Mutating a nanobody against a DUF721 protein

The target is a DUF721 domain-containing protein from Chitinophagaceae, possibly just one domain of it: MNSEMNMGEAMQAFLNKSKLKKGIQAQQLTEVWENMMGKTVARYTEKLQLVNHTLFISTHVAPLRHELMYQRETIMQRVNEILGADTVKEVVIR

The starting nanobody, numbered sequentially rather than by an antibody scheme: QVQLVESGGGLVQPGGSLRLSCAASGFTFSDHYMSWVRQAPGEGFEWVSSIYVNGGKYDGDSAKGRFTTSRDDAKNTLYLQMSNLQPEDTGVYYCATWIVDSSGGLRPSWGQGTQVTVSS

A model of the two together, with the target as the first chain:
């Protein structure tokens, strides 16, 4: 059963919901990546970031970057299978 | 300490089939993304296929439709089922993964390879 909220409470709930959604998505990305590539490769992935349907995957390990470049389409497909169709439309390896 | 041992290669006629195995030890196999690569005589390495920890697969252009990669985490073994083999598939096939070495660096590791020869 819900109750009335004043404007301050409603605004705080909106802000908390927005922060929670970003945190959940970031956690999901990390889990998907580790479940795909394993703990060792995930450890050497410095950043996973989804911005405007573009998934950025960052690593300082140059040979790993080269390997991942060949797999960009497969990575997109596997992530979308878990996070939902059309979540990722482009993969960028940096 | 890390060991990858490929086997199952041999001489086959065009159109034939082979099943390659890779026995792994010295690391937690179930936590590692695994790959097959090959090298034809006088050529560079070619990526054949990869299998992710959760069973998803990447197939290189040469493997699509003909080769099937699988893993048995209980036996620490990676497999490559090859069918409709052609002379162009001749080469040494290697099992590979990414390993953290004693210095903390991430390095690829592979075995000695197994020879596949497709000839009439």

Every structure and every change in binding here comes from computation, not measurement.

1. Problem: Does V53Y, in the binder's CDR2 loop, disrupt association with the target? Solution: Yes, association is predicted to suffer. Val53 rests against the target's Met36, and their backbones share a hydrogen bond. With tyrosine, the complex cannot be modelled reliably. A large ring may fit poorly where two backbones come so close. The starting design stays.

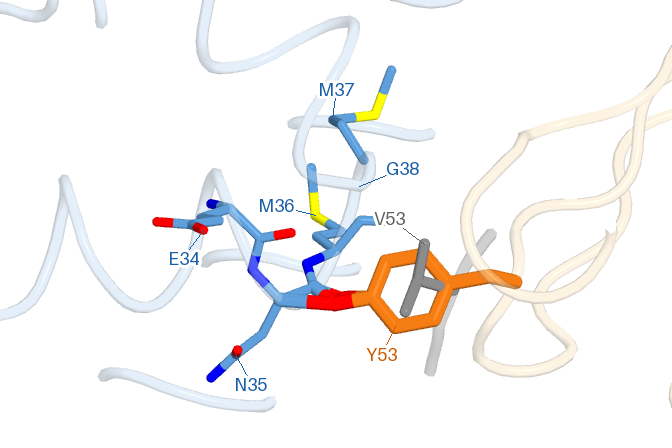
V53Y beside the target's Glu34 to Gly38, with the old side chain in gray, the new one in orange and target residues in blue. The close-ups each come from a single predicted structure, whose polar contacts are dashed; some don't hold up in repeat predictions, and the text doesn't count them.

2. Problem: Does binding get worse or better with Y52N, also in CDR2? Solution: Much worse, the prediction says. Tyr52 lies against the target's Met36, Met37 and Thr74 and hydrogen-bonds to its Gln71. The asparagine variant has no dependable placement on the target. Asparagine can form hydrogen bonds, but probably lacks the reach and broad face to cover this patch. Tyr52 stays.

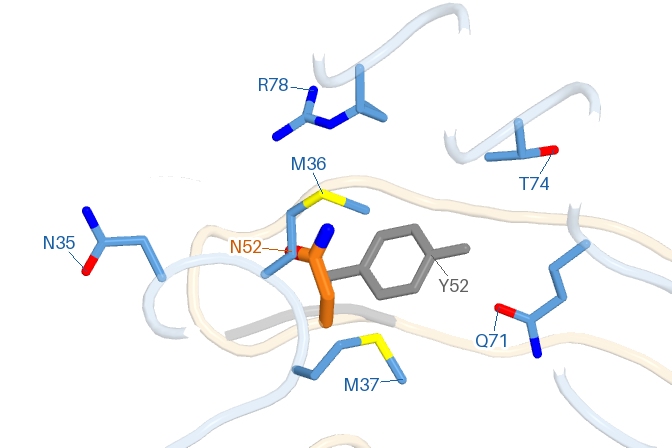
Y52N, laid onto the earlier design's pose, with the target's Asn35, Met36, Met37, Gln71, Thr74 and Arg78.

3. Problem: Does Y33V, in CDR1, improve binding, or is it a liability? Solution: It's a predicted liability. Tyr33 nestles against the target's Met37, Glu67 and Gln71, hydrogen-bonding to the last two. Valine is shorter and has no polar tip, which may be why the variant's binding position is uncertain. The mutation is dropped.

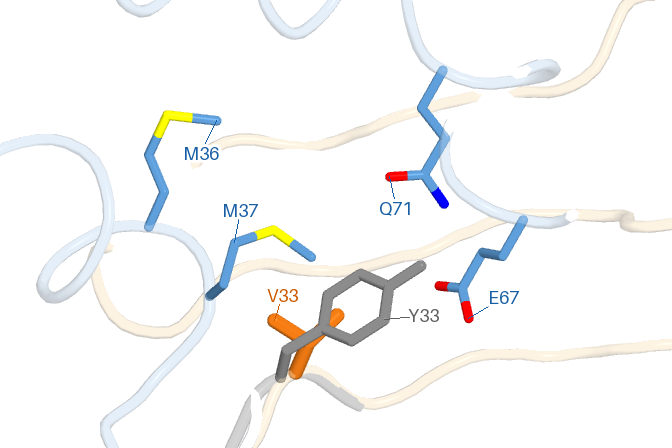
Y33V with the target's Met36, Met37, Glu67 and Gln71.

4. Problem: Does H32L+G56Q disrupt the binder's hold on the target? Solution: Yes, the modelled hold weakens. His32 in CDR1 touches and hydrogen-bonds to the target's Thr40, while Gly56 in CDR2 only grazes its Arg78. Leucine's side chain cannot make that bond, and glutamine adds bulk. With no trustworthy model of the complex, the blame cannot be divided, and neither mutation is kept.

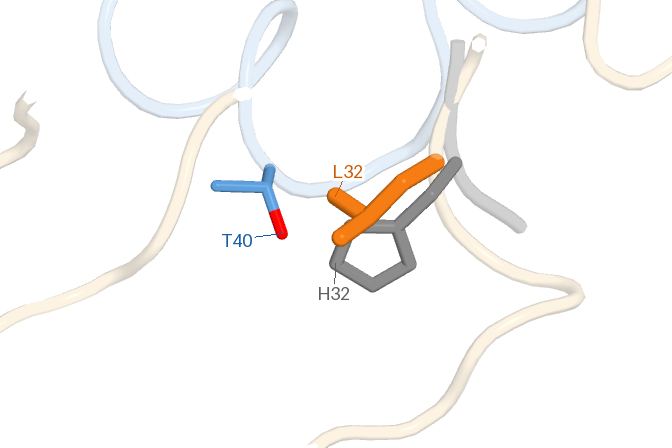
H32L with the target's Thr40.

5. Problem: Is binding worse or better with the Y33M variant? Solution: Worse, by prediction, and again no convincing complex emerges. Methionine is longer than valine and might suit the target's Met37, but it cannot reproduce Tyr33's hydrogen bonds to the target's Glu67 and Gln71. A greasy side chain alone seems insufficient, so the starting design stands.

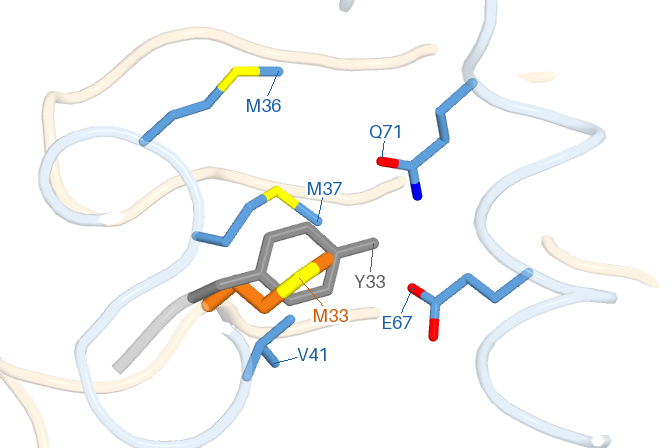
Y33M with the target's Met36, Met37, Val41, Glu67 and Gln71.

6. Problem: Does P108K, in CDR3, help binding or hinder it? Solution: It's predicted to help greatly. Pro108 has no lasting contact with the target, whereas Lys108 forms a salt bridge with the target's Glu67. Pairing a positive charge with this helical glutamate plausibly explains the gain, which comes even though the binder's Asp31 lets go of the target's Lys39. This becomes the best design so far.

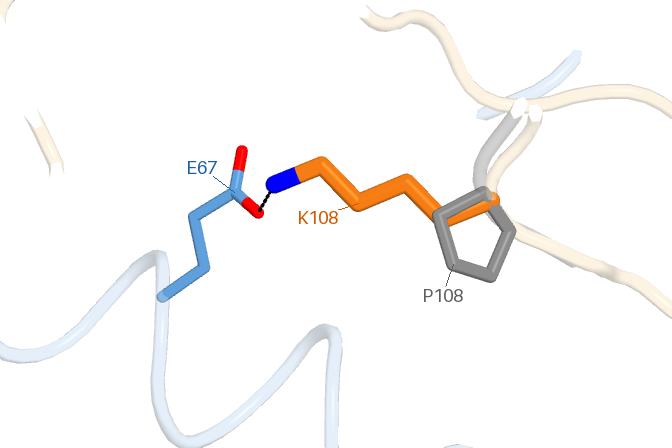
P108K with the target's Glu67.

7. Problem: With Lys108 in place, does Y52L disrupt association? Solution: Yes, severely, according to the prediction. Leucine keeps contact with the target's Met36 and picks up Arg78, but gives up Met37, Thr74 and Gln71, hydrogen bond included. The binder's Tyr33 loses its hold on Gln71 too. As with asparagine, a smaller side chain seems unable to span the patch, and Tyr52 is retained.

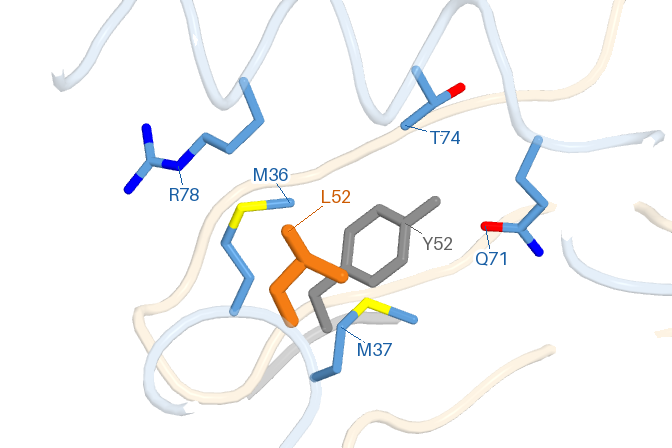
Y52L with the target's Met36, Met37, Gln71, Thr74 and Arg78.

8. Problem: Does binding get worse or better with K108R? Solution: Most likely neither, going by the model. Arginine preserves the salt bridge to the target's Glu67 and adds a hydrogen bond to the backbone of its Pro63, to no clear benefit. The positive charge appears to matter more than which residue carries it. Lys108 stays.

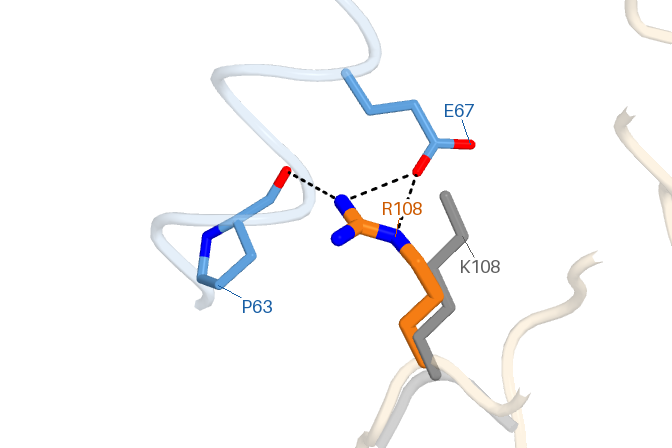
K108R with the target's Pro63 and Glu67.

9. Problem: Does Y33N improve binding, or is it a liability? Solution: It's a large predicted liability. Asn33 still touches the target's Met37, but hydrogen-bonds to the backbone of Met36 instead of to Glu67 and Gln71. The binder's Val53 also loses its backbone bond to Met36. Taken with valine and methionine, this suggests that the position needs both length and a hydrogen-bonding tip. Tyr33 remains.

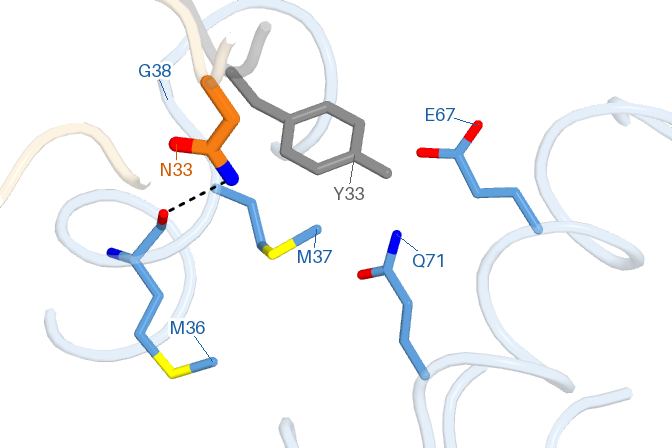
Y33N with the target's Met36, Met37, Gly38, Glu67 and Gln71.

10. Problem: Does Y52F+G55F, both in CDR2, disrupt association? Solution: Yes, association is computed to weaken. Phe52 still covers the target's Met36, Met37 and Thr74 and gains Arg78, but loses Gln71, having no hydroxyl to offer it. Position 55 has no stable contact before or after, and the binder's Asn54 loses its backbone bond to the target's Asn35. The missing hydroxyl or a loop distorted by replacing glycine could be responsible. Both mutations are dropped.

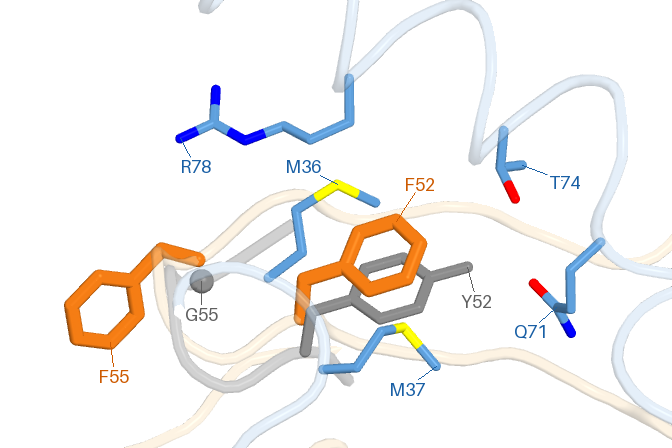
Y52F+G55F with the target's Met36, Met37, Gln71, Thr74 and Arg78.

11. Problem: Is binding worse or better with N54D+W98Y? Solution: Better, the model suggests. In CDR2, Asp54 keeps asparagine's contacts with the target's Asn35 and adds a salt bridge to its Arg78. In CDR3, Tyr98 keeps tryptophan's contacts with the target's Pro63, Leu64 and Glu67, trades Val41 for Val61, and adds a hydrogen bond to Leu64's backbone. The binder's Asp31 also returns to the target's Lys39. Either mutation could be helping, and both join Lys108 in the best design so far.

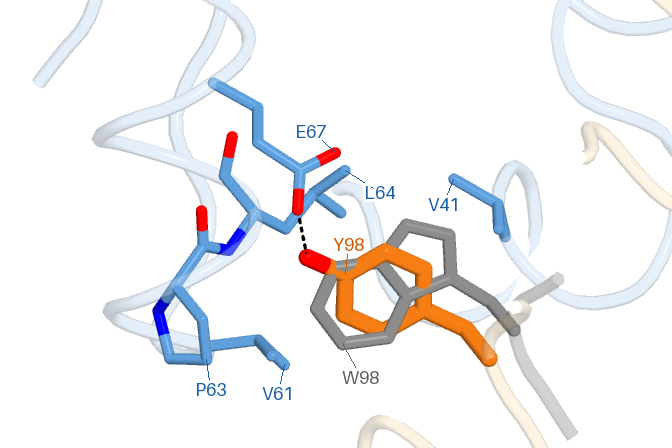
W98Y with the target's Val41, Val61, Pro63, Leu64 and Glu67.

12. Problem: Does Y98K aid binding, or is it a liability? Solution: It's a serious liability in the prediction, with no reliable bound arrangement. Lysine might seem a natural partner for the target's Glu67, but Tyr98 also covers the target's nonpolar Val61, Pro63 and Leu64. A thin, charged chain is probably a poor substitute for a ring there. Tyr98 stays.

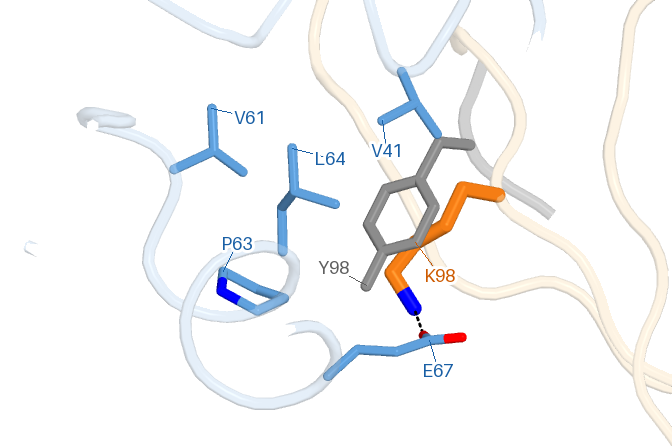
Y98K with the target's Val41, Val61, Pro63, Leu64 and Glu67.

13. Problem: Does S50Y+V53R disrupt association? Solution: Yes, predicted binding falls. In CDR2, Ser50 only brushes the target's Gln71, whereas Tyr50 presses against Gln71 and Thr74. Arg53 keeps the backbone bond to the target's Met36 and gains a hydrogen bond to Asn35, but loses valine's packing against Met36. The binder's Trp47 also leaves Gln71. Crowding is possible, but the contacts don't single out a cause. Neither mutation is kept.

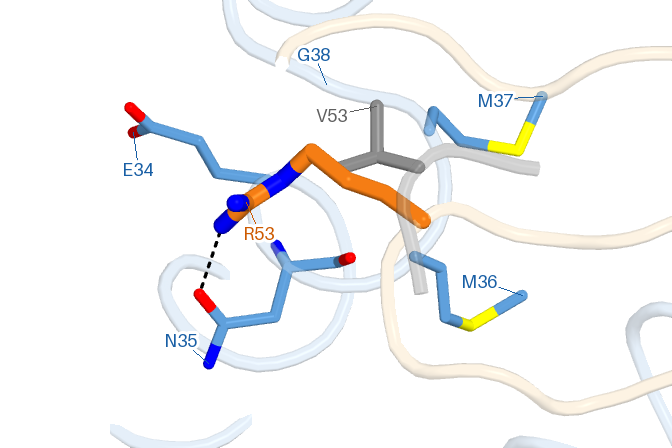
V53R with the target's Glu34 to Gly38.

14. Problem: Does binding get worse or better with G105S, in CDR3? Solution: Most likely neither; the prediction hardly moves. Glycine and serine both just skim the target's Tyr44, so the added hydroxyl apparently finds nothing useful to do. Gly105 stays.

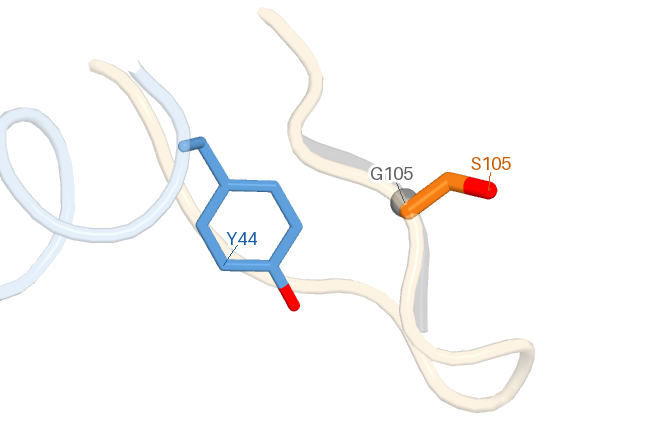
G105S with the target's Tyr44.

15. Problem: Does G105V improve binding, or is it a liability? Solution: Neither; it's predicted to be neutral. Valine loses even glycine's faint touch on the target's Tyr44. With polar and nonpolar replacements faring alike, this position seems to contribute little. The best design so far is unchanged.

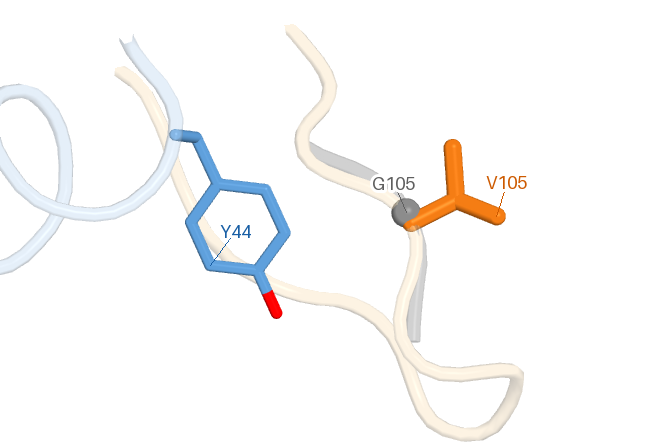
G105V with the target's Tyr44.

16. Problem: Does Y58A, in CDR2, disrupt association? Solution: No, association is predicted to strengthen. Tyr58 leans on the target's Tyr70 and Gln71 and hydrogen-bonds to Tyr70's backbone. Alanine gives up Tyr70 and sits against Gln71 and Thr74, while the binder's Ser35 gains a hydrogen bond to the target's Glu67. Removing the ring may let the binder settle more comfortably against this helix. Ala58 is carried into the best design so far.

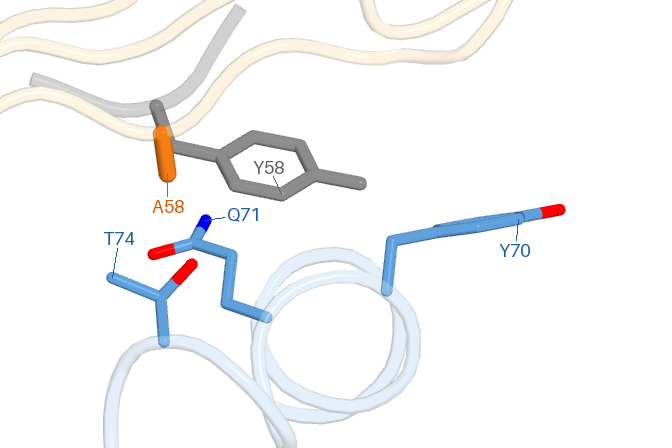
Y58A with the target's Tyr70, Gln71 and Thr74.

17. Problem: Is binding worse or better with G104K, in CDR3? Solution: Most likely neither, as modelled. Gly104's backbone hydrogen-bonds to the target's Tyr44, while Lys104 makes no persistent contact. That bond seems dispensable, but lysine brings no gain, so Gly104 stays.

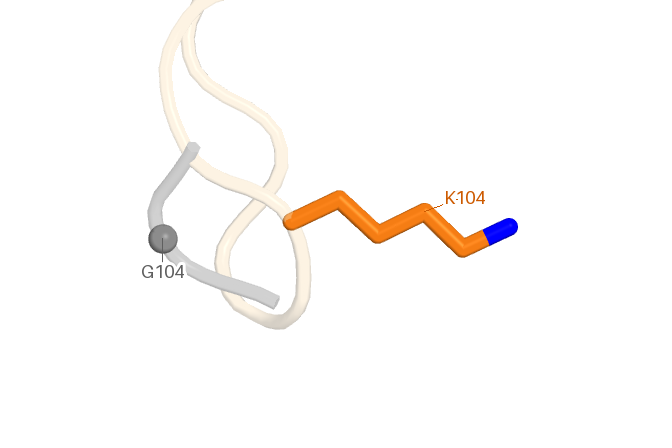
G104K, with the old binder laid onto the new pose and no target residue near enough to draw.

18. Problem: Does Y98W improve binding, or is it a liability? Solution: It's a predicted liability. Tryptophan keeps the hydrogen bond to the target's Glu67 and trades Val61 for Val41, but lacks the bonds Tyr98 now makes to the backbones of Pro63 and Leu64. The binder's Ser35 and Trp47 also lose Glu67. This lone reversal suggests that tyrosine contributed to the gain in design 11, though Asp54's share remains unknown. Tyr98 is retained.

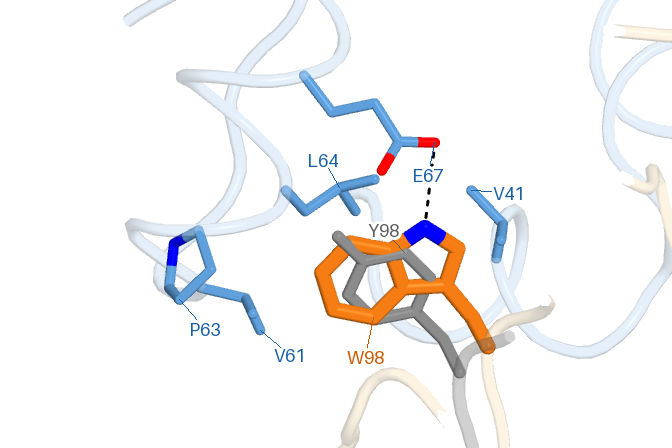
Y98W with the target's Val41, Val61, Pro63, Leu64 and Glu67.

The best design overall is design 16, carrying N54D+Y58A+W98Y+P108K. Its complex is modelled with confidence, and it is predicted to bind far better than the starting nanobody.

Its sequence: QVQLVESGGGLVQPGGSLRLSCAASGFTFSDHYMSWVRQAPGEGFEWVSSIYVDGGKADGDSAKGRFTTSRDDAKNTLYLQMSNLQPEDTGVYYCATYIVDSSGGLRKSWGQGTQVTVSS

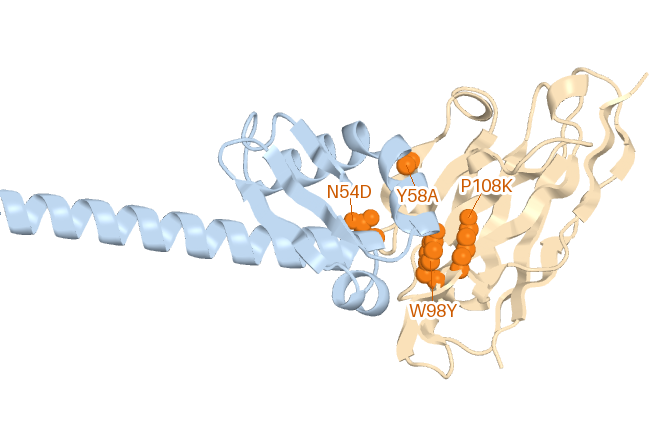
The whole final complex, with the target in pale blue, the binder in pale orange and the side chains that differ from the start as orange spheres.

So what does this target want? The predictions favor a binder that surrounds the target's Glu67 with partners: a positive charge at binder position 108, lysine or arginine, and hydrogen bonds from Tyr33, Ser35 and Tyr98. They also favor tyrosines, which combine a ring with a hydroxyl, at three binder positions. Tyr33 and Tyr52 link the target's Met37 to its Gln71, and Tyr98 covers the target's Val61, Pro63 and Leu64 while bonding to the backbone there.

In CDR2, the favored design has a compact valine at 53 and an aspartate at 54, paired with the backbone of the target's Met36 and Asn35. The aspartate also reaches the target's Arg78, though its benefit is never tested alone. Position 58 does better with alanine than with tyrosine. In CDR3, Val100 and Leu106 lie against the target's Tyr44 but are never varied, and the changes tried at 104 and 105 make little difference.

The predictions argue against smaller or non-aromatic residues at binder positions 33 and 52, against lysine or tryptophan at 98, and against tyrosine at 53. They likewise disfavor added bulk at 50 and 53 together, even when it brings new contacts.